Designing a minibinder for a Sphingobacterium relaxase domain

The target is the relaxase/mobilisation nuclease domain from Sphingobacterium.

Target sequence: MIVKILSSAKSFGGVRYNTDKIQQDKGELVKAANFGALGAMTSLRPSDYINYLELQTSASKKIKNPQFHVAISCKGRSHSKEELTEIAEKWLKGMGYENQPYLLIFHKDTKNNHIHIVSTRVGRDGEKNQR

Starting binder: QARREPISEDDFLALHALGKRLPNTSVDLRRDDDGREFHVLTLRDEDTGDVIARLYLAVDGDARYIEILKPGATLEDVRAEIARRARAEQ

A model of the two together, with the target as the first chain:
């Protein structure tokens, strides 16, 4: 099991990267957590999640690179989509992100199953989340 | 006439984010009587152009509220209308 925290970025380009994989039938959105009323809606676009993340991030004037983008990989197919989702959520809880808005995207385009996490480093109070 | 309604932070962000891409909406910067600046999303009637509601987000991040201008409308009516328009945009 390998966890890679990708370089922080000013924009939420990780959302577009991962949704492009979904559009190419190379990935699947397995969870969108903590997006308030968006979670009850059936006609969402990738830009809705980006706009939500950007709005929450606007509570901070100090954090210049708010994107939190992580990839979690296993060896081959040793872990299922469901198992990787559970691992990612447990890892996010340990990182203090369980209440941040986050997306989980499963990738199936390589020999190794992997899951991506996209979130914001900015808390709802405008403070930097722990990590 | 206009009525301010409290709204949870998460629901406000969701409605504001979704509304930004919908037809007959606009986002602008406004200043209140105390000089406080807000990013304001304005939701308009599709037929008349009349303002239904405005979603105010303080630039300093510490205030969020919705102002309902359509007579007799509730926060749930505004939420349902935004959801309806999002479905129609599919």

All structures and outcomes here are computed rather than measured, and real binding may differ.

The first mutant is D11V, in the binder's first helix. Asp11 has no contacts to assign, since the starting design cannot be placed reliably on the target. So here's the deal with D11V: it is predicted to bind better. Val11 only grazes target Ala37, so shedding a charge may matter more than that contact. This becomes the template, the best design so far, on which further swaps are made.

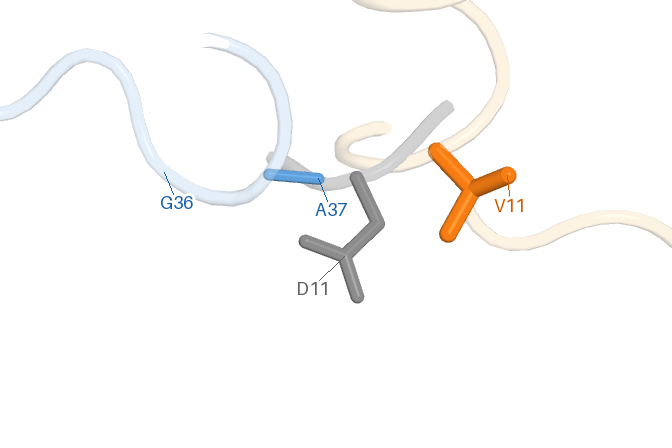
D11V near target Gly36 and Ala37, with the old side chain gray, the new one orange and target residues blue. These views use one predicted model apiece and draw its polar contacts as dashes; the description keeps to bonds found in a majority of the models.

Next door is D10L. Binder Asp10 lies against target Gly36 and Ala37, hydrogen-bonds to the Ala37 backbone and forms a salt bridge with Arg124. This variant is a weaker predicted binder than the template. The binder sits differently, and Leu10 finds no lasting partner. The carboxylate's polar bonds probably help set the orientation, so Asp10 stays.

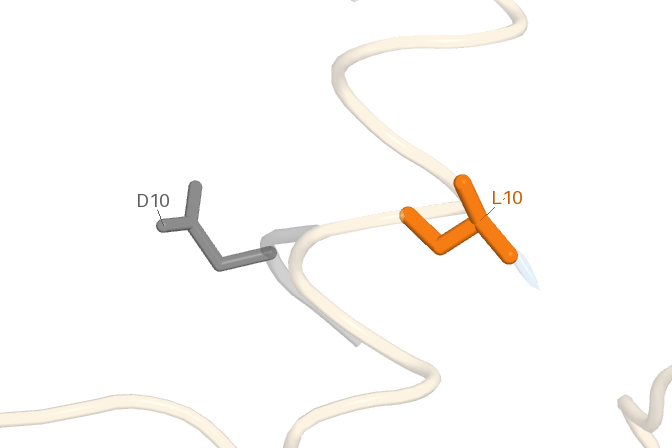
D10L, with the old binder laid onto the new pose and no target residue near enough to draw.

L13W enlarges binder Leu13, which nestles against Tyr52, Leu55 and Gln56 on a target helix. Modelled binding is greatly diminished. No dependable arrangement of the complex remains, perhaps because the indole ring is too bulky for this spot.

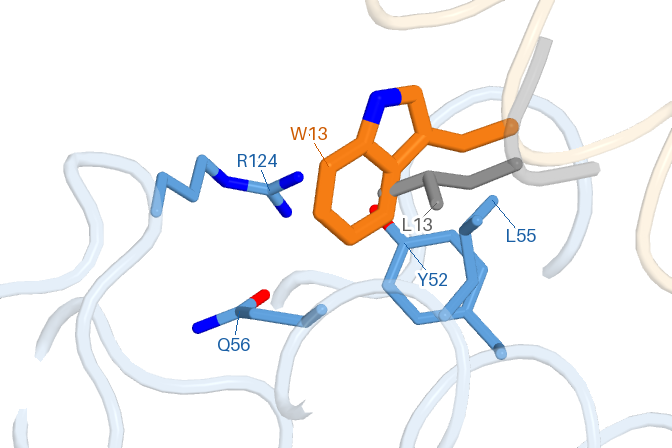
L13W with target Tyr52, Leu55, Gln56 and Arg124.

E9Q neutralizes Glu9, a first-helix residue resting against target Arg124. The predicted change in binding is an increase. Gln9 keeps that contact and adds a hydrogen bond to the Arg124 backbone. An amide can donate a hydrogen bond where a carboxylate cannot, which may explain the gain. The template takes on E9Q.

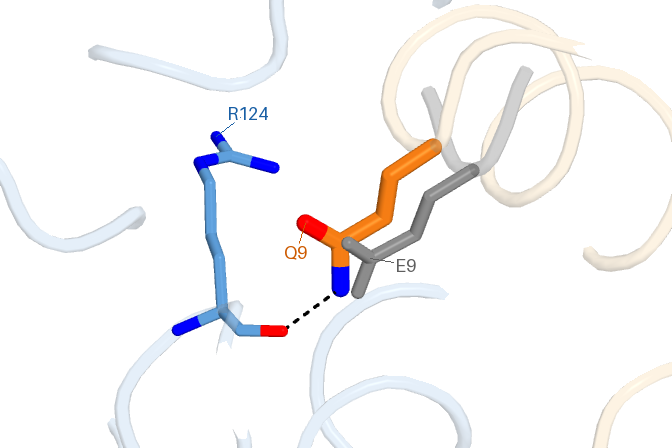
E9Q beside target Arg124.

L57V shortens Leu57, which extends from the binder's fourth strand to target Leu55. Here the model expects worse binding. Val57 no longer holds a contact, and binder Gln9 loses its packing against Arg124, though binder Gln90 gains a hydrogen bond to the target's Ser43 backbone. Valine may simply lack the reach.

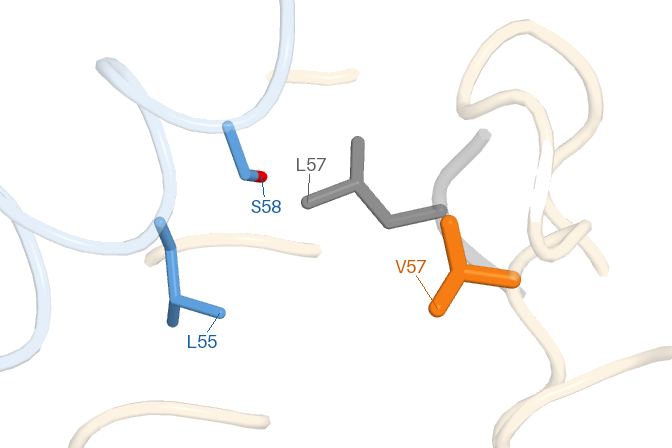
L57V with target Leu55 and Ser58.

Now consider L13Y/R21W/V59E/Q90N. Leu13 occupies the target's Tyr52 patch. Arg21, further along the first helix, lies against target Arg45 and Asp48, forming a salt bridge with Asp48 and a hydrogen bond to the Ser43 backbone. In the binder's loops, Val59 meets target Lys61, and Gln90 brushes Ser43 and Arg45. This variant is a far weaker predicted binder than the template and has no reliable placement. The swaps at 13 and 21 are plausible culprits, but the effects cannot be separated.

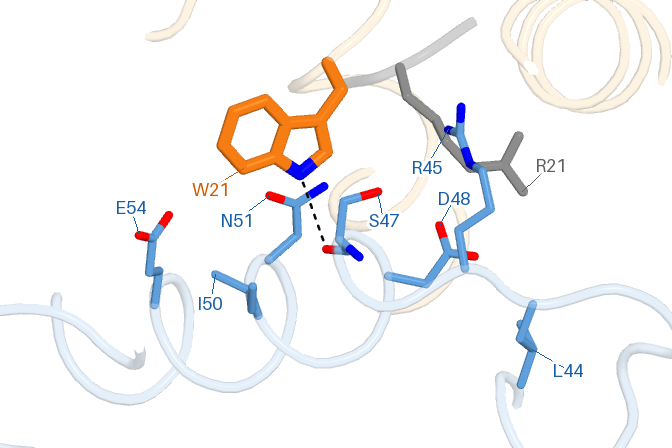
R21W with surrounding target residues, including Arg45, Asp48 and Asn51.

R21L changes only Arg21, which pairs with target Asp48 but also sits near the like charge of Arg45. Computed binding falls sharply, and the model cannot settle on a complex. The salt bridge and hydrogen bond, which leucine cannot make, apparently outweigh any repulsion.

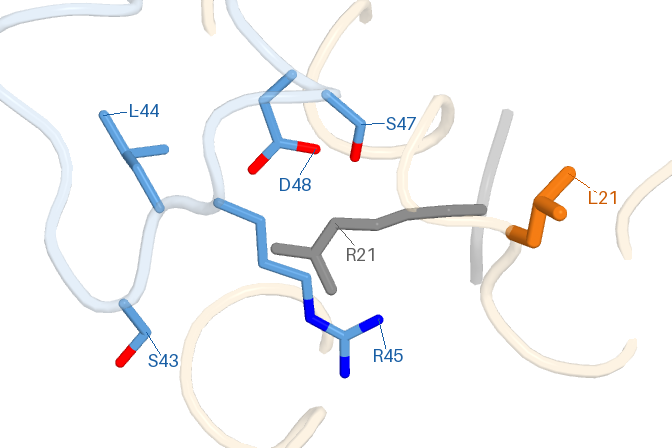
R21L laid onto the earlier design's pose, near target Ser43, Arg45 and Asp48.

A17L adds bulk one helical turn away, where binder Ala17 meets target Asn51 and Tyr52. The predicted change is a large decrease in binding, with no trustworthy docking. The helices probably approach too closely here to admit a leucine.

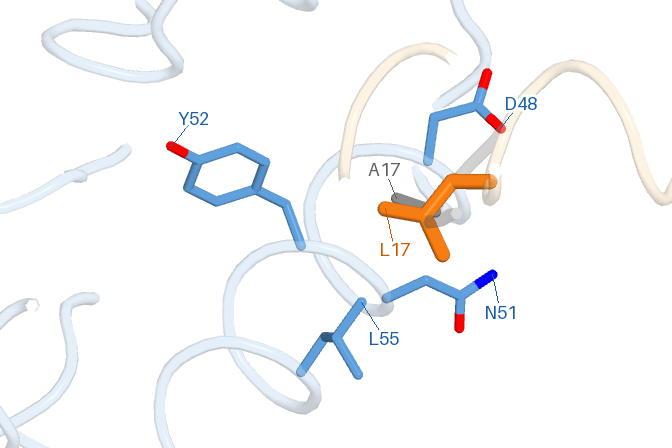
A17L with target Asp48, Asn51, Tyr52 and Leu55.

Q9G removes the side chain of binder Gln9, which leans on target Arg124 and bonds to its backbone. So here's the deal with Q9G: it is expected to bind worse. Gly9 makes no consistent contact. Glycine offers little surface and tends to loosen helices, and either could contribute.

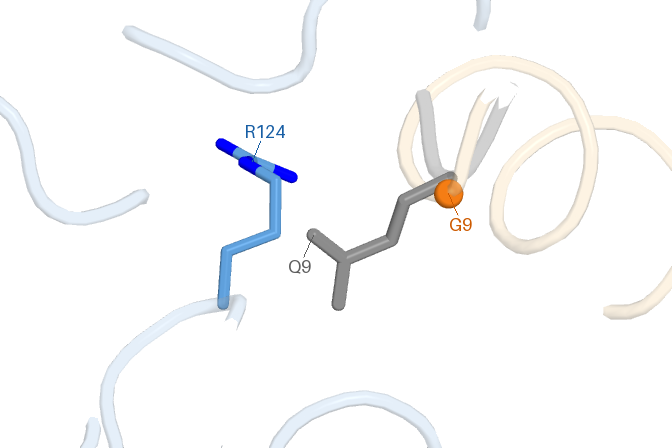
Q9G beside target Arg124.

L13V trims the binder leucine that sits against target Tyr52, Leu55 and Gln56. This variant is a much weaker predicted binder than the template, and its position on the target becomes uncertain. Since a smaller and a larger side chain both fare badly, the site seems to need leucine's particular size and shape.

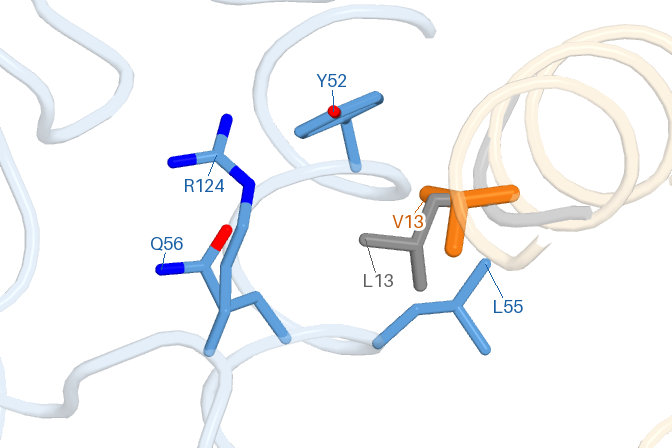
L13V with target Tyr52, Leu55, Gln56 and Arg124.

R21E reverses the charge of binder Arg21, the neighbor of target Arg45 and Asp48. Modelled binding is severely diminished, and no credible complex emerges. Glutamate might in principle pair with Arg45, but it gives up the salt bridge to Asp48 and would likely repel that residue.

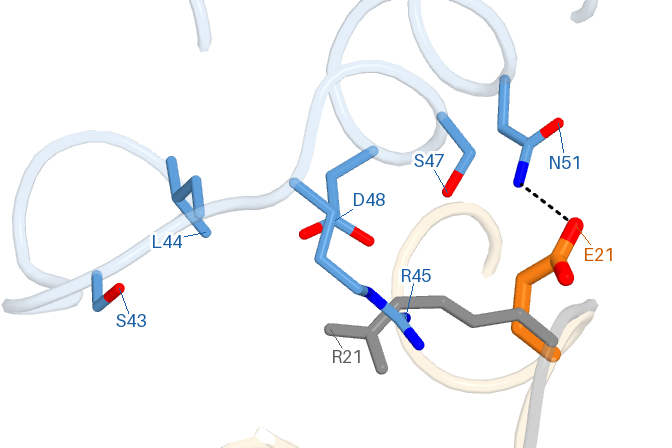
R21E near target Ser43, Arg45 and Asp48.

The next mutant is Q9L/L13Y/L18E/L57I. On the binder's first helix, Gln9 contacts target Arg124, Leu13 the Tyr52 patch and Leu18 Met41, while strand residue Leu57 meets target Leu55. The prediction is a large decrease in binding, without a dependable docking. L13Y fits the earlier sensitivity at that position, and L18E puts a charge on a hydrophobic contact, but neither is tested alone.

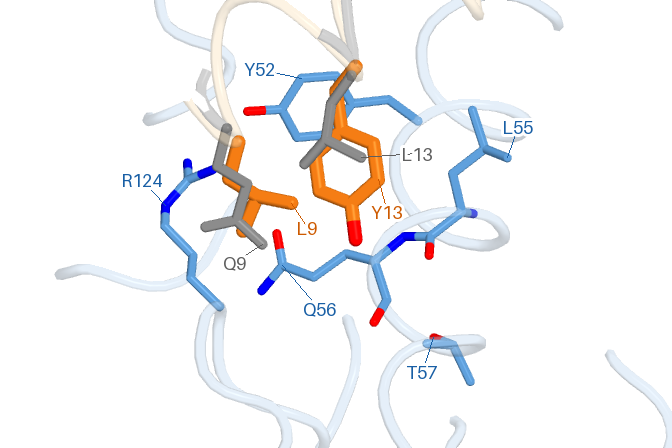
L13Y and Q9L laid onto the earlier design's pose, near target Tyr52, Leu55, Gln56 and Arg124.

L57Q puts a polar side chain where binder Leu57 meets target Leu55. The model expects this one to bind better. Gln57 only skims target Leu55 and Ser58, but binder Phe12 and His39 now press against Leu55. Glutamine, longer and more flexible than valine, may keep some contact while letting these neighbors settle in. L57Q joins the template.

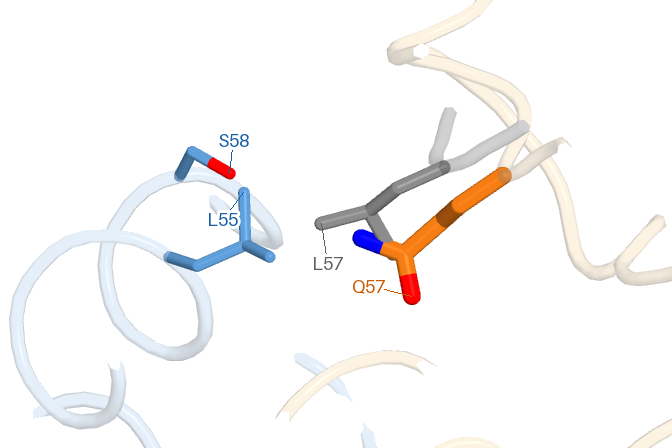
L57Q with target Leu55 and Ser58.

N24G alters Asn24, a binder loop residue with no regular partner on the target. In predicted binding, this variant is about the same as the template. Gly24 also stays clear of the target, which probably explains the indifference. The template keeps Asn24.

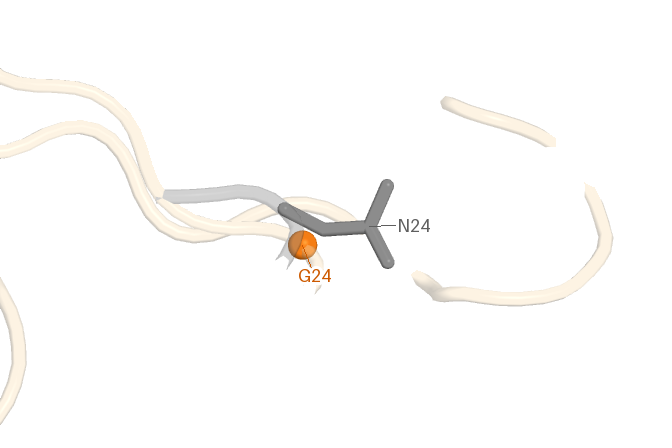
N24G, with no target residue near enough to draw.

L41V/L69Y/R79V/E89Q spreads swaps across the binder. Leu41, in the third strand, and Leu69, in a loop, make no persistent target contact. In the second helix, Arg79 grazes target Ala37, and Glu89 has a backbone hydrogen bond with target Arg45. Computed binding is enhanced. Val41 and Tyr69 remain out of contact, Val79 brushes target Met41, and Gln89 hydrogen-bonds to Arg45. Binder Gln9 shifts its backbone bond from Arg124 to Asp125, which it now also lies against, and binder Ala17 reaches Asp48. The interface seems to reseat a little, though no single swap can take the credit. All four enter the template.

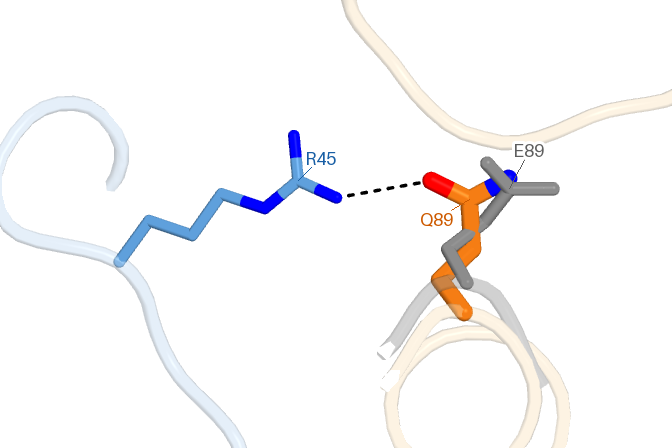
E89Q beside target Arg45.

R21Q replaces binder Arg21, still lying along target Arg45 and paired with Asp48, with a neutral polar residue. The predicted change is a steep decrease in binding, and the binder can no longer be placed with confidence. Hydrogen-bonding ability alone seems insufficient without arginine's charge and length.

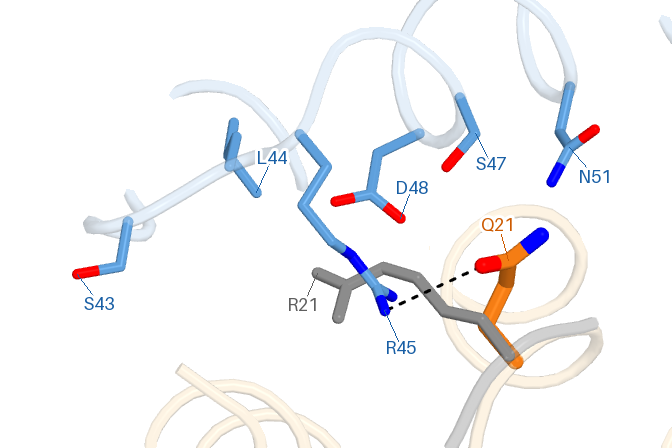
R21Q near target Arg45, Asp48 and Asn51.

In F12Y/R21D/Q57Y/V79T, the outgoing Phe12 rests on target Leu55, Arg21 pairs with Asp48, Gln57 skims Leu55 and Val79 brushes Met41. So here's the deal with this mutant: it is predicted to bind far worse, with no convincing complex. Losing Arg21 could be enough, judging from the single swaps there, so we learn little about the other three.

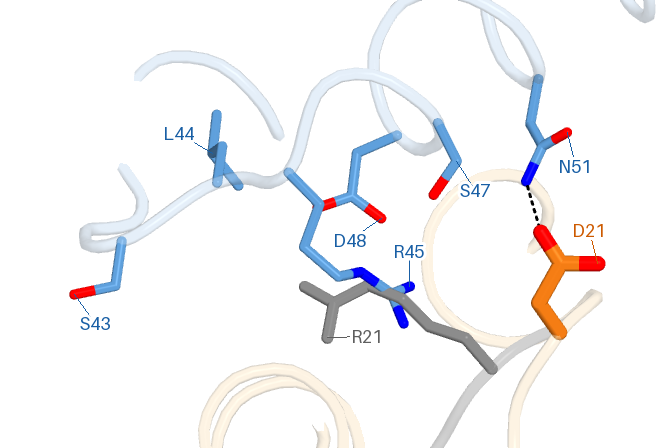
R21D near target Arg45, Asp48 and Asn51.

A73V enlarges Ala73, a binder loop residue that holds no contact with the target. Its predicted binding is essentially no different from the template's. Val73 likewise finds no partner, so the added bulk probably falls outside the interface. The template keeps Ala73.

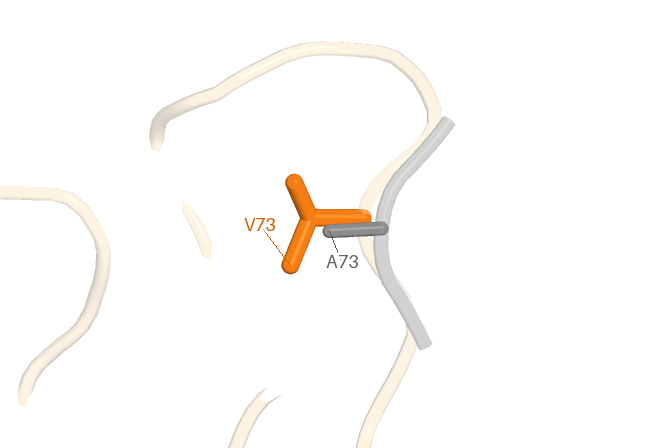
A73V, with no target residue near enough to draw.

The best design overall carries E9Q/D11V/L41V/L57Q/L69Y/R79V/E89Q. It is predicted to bind far better than the starting design, with a confidently modelled interface.

Final binder: QARREPISQDVFLALHALGKRLPNTSVDLRRDDDGREFHVVTLRDEDTGDVIARLYQAVDGDARYIEIYKPGATLEDVVAEIARRARAQQ

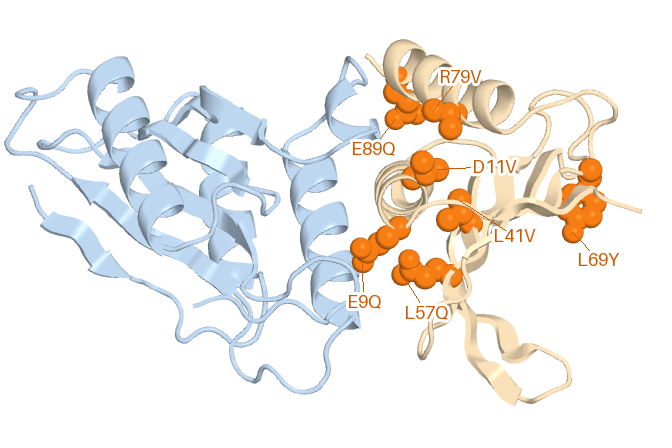
The final complex, with the target pale blue, the binder pale orange and side chains that differ from the start as orange spheres.

The predictions favor a binder that lays its first helix along the target helix running from Asp48 to Gln56. They favor leucine at binder position 13 against Tyr52, Leu55 and Gln56, a small alanine at 17 against Asp48, Asn51 and Tyr52, and arginine at 21 to pair with Asp48. At the helix's start, they favor glutamine at 9 for the Arg124 and Asp125 loop, aspartate at 10 for hydrogen bonds to Ala37 and Tyr52, and valine over aspartate at 11.

Around this core, binder Phe12, His16 and His39 cover target Leu55, with glutamine preferred at nearby position 57. Binder Ala14, Leu18 and Ala83 share the hydrophobic stretch of target Ala37, Leu38 and Met41, while binder Arg64 pairs with Asp125 and Gln89 bonds to Arg45. These supporting contacts are mostly untested by single swaps.

Above all, the predictions argue against resizing Leu13, enlarging Ala17 or replacing Arg21. Leucine at 10, glycine at 9 and valine at 57 are also disfavored, while the swaps tried at loop positions 24 and 73 make little predicted difference.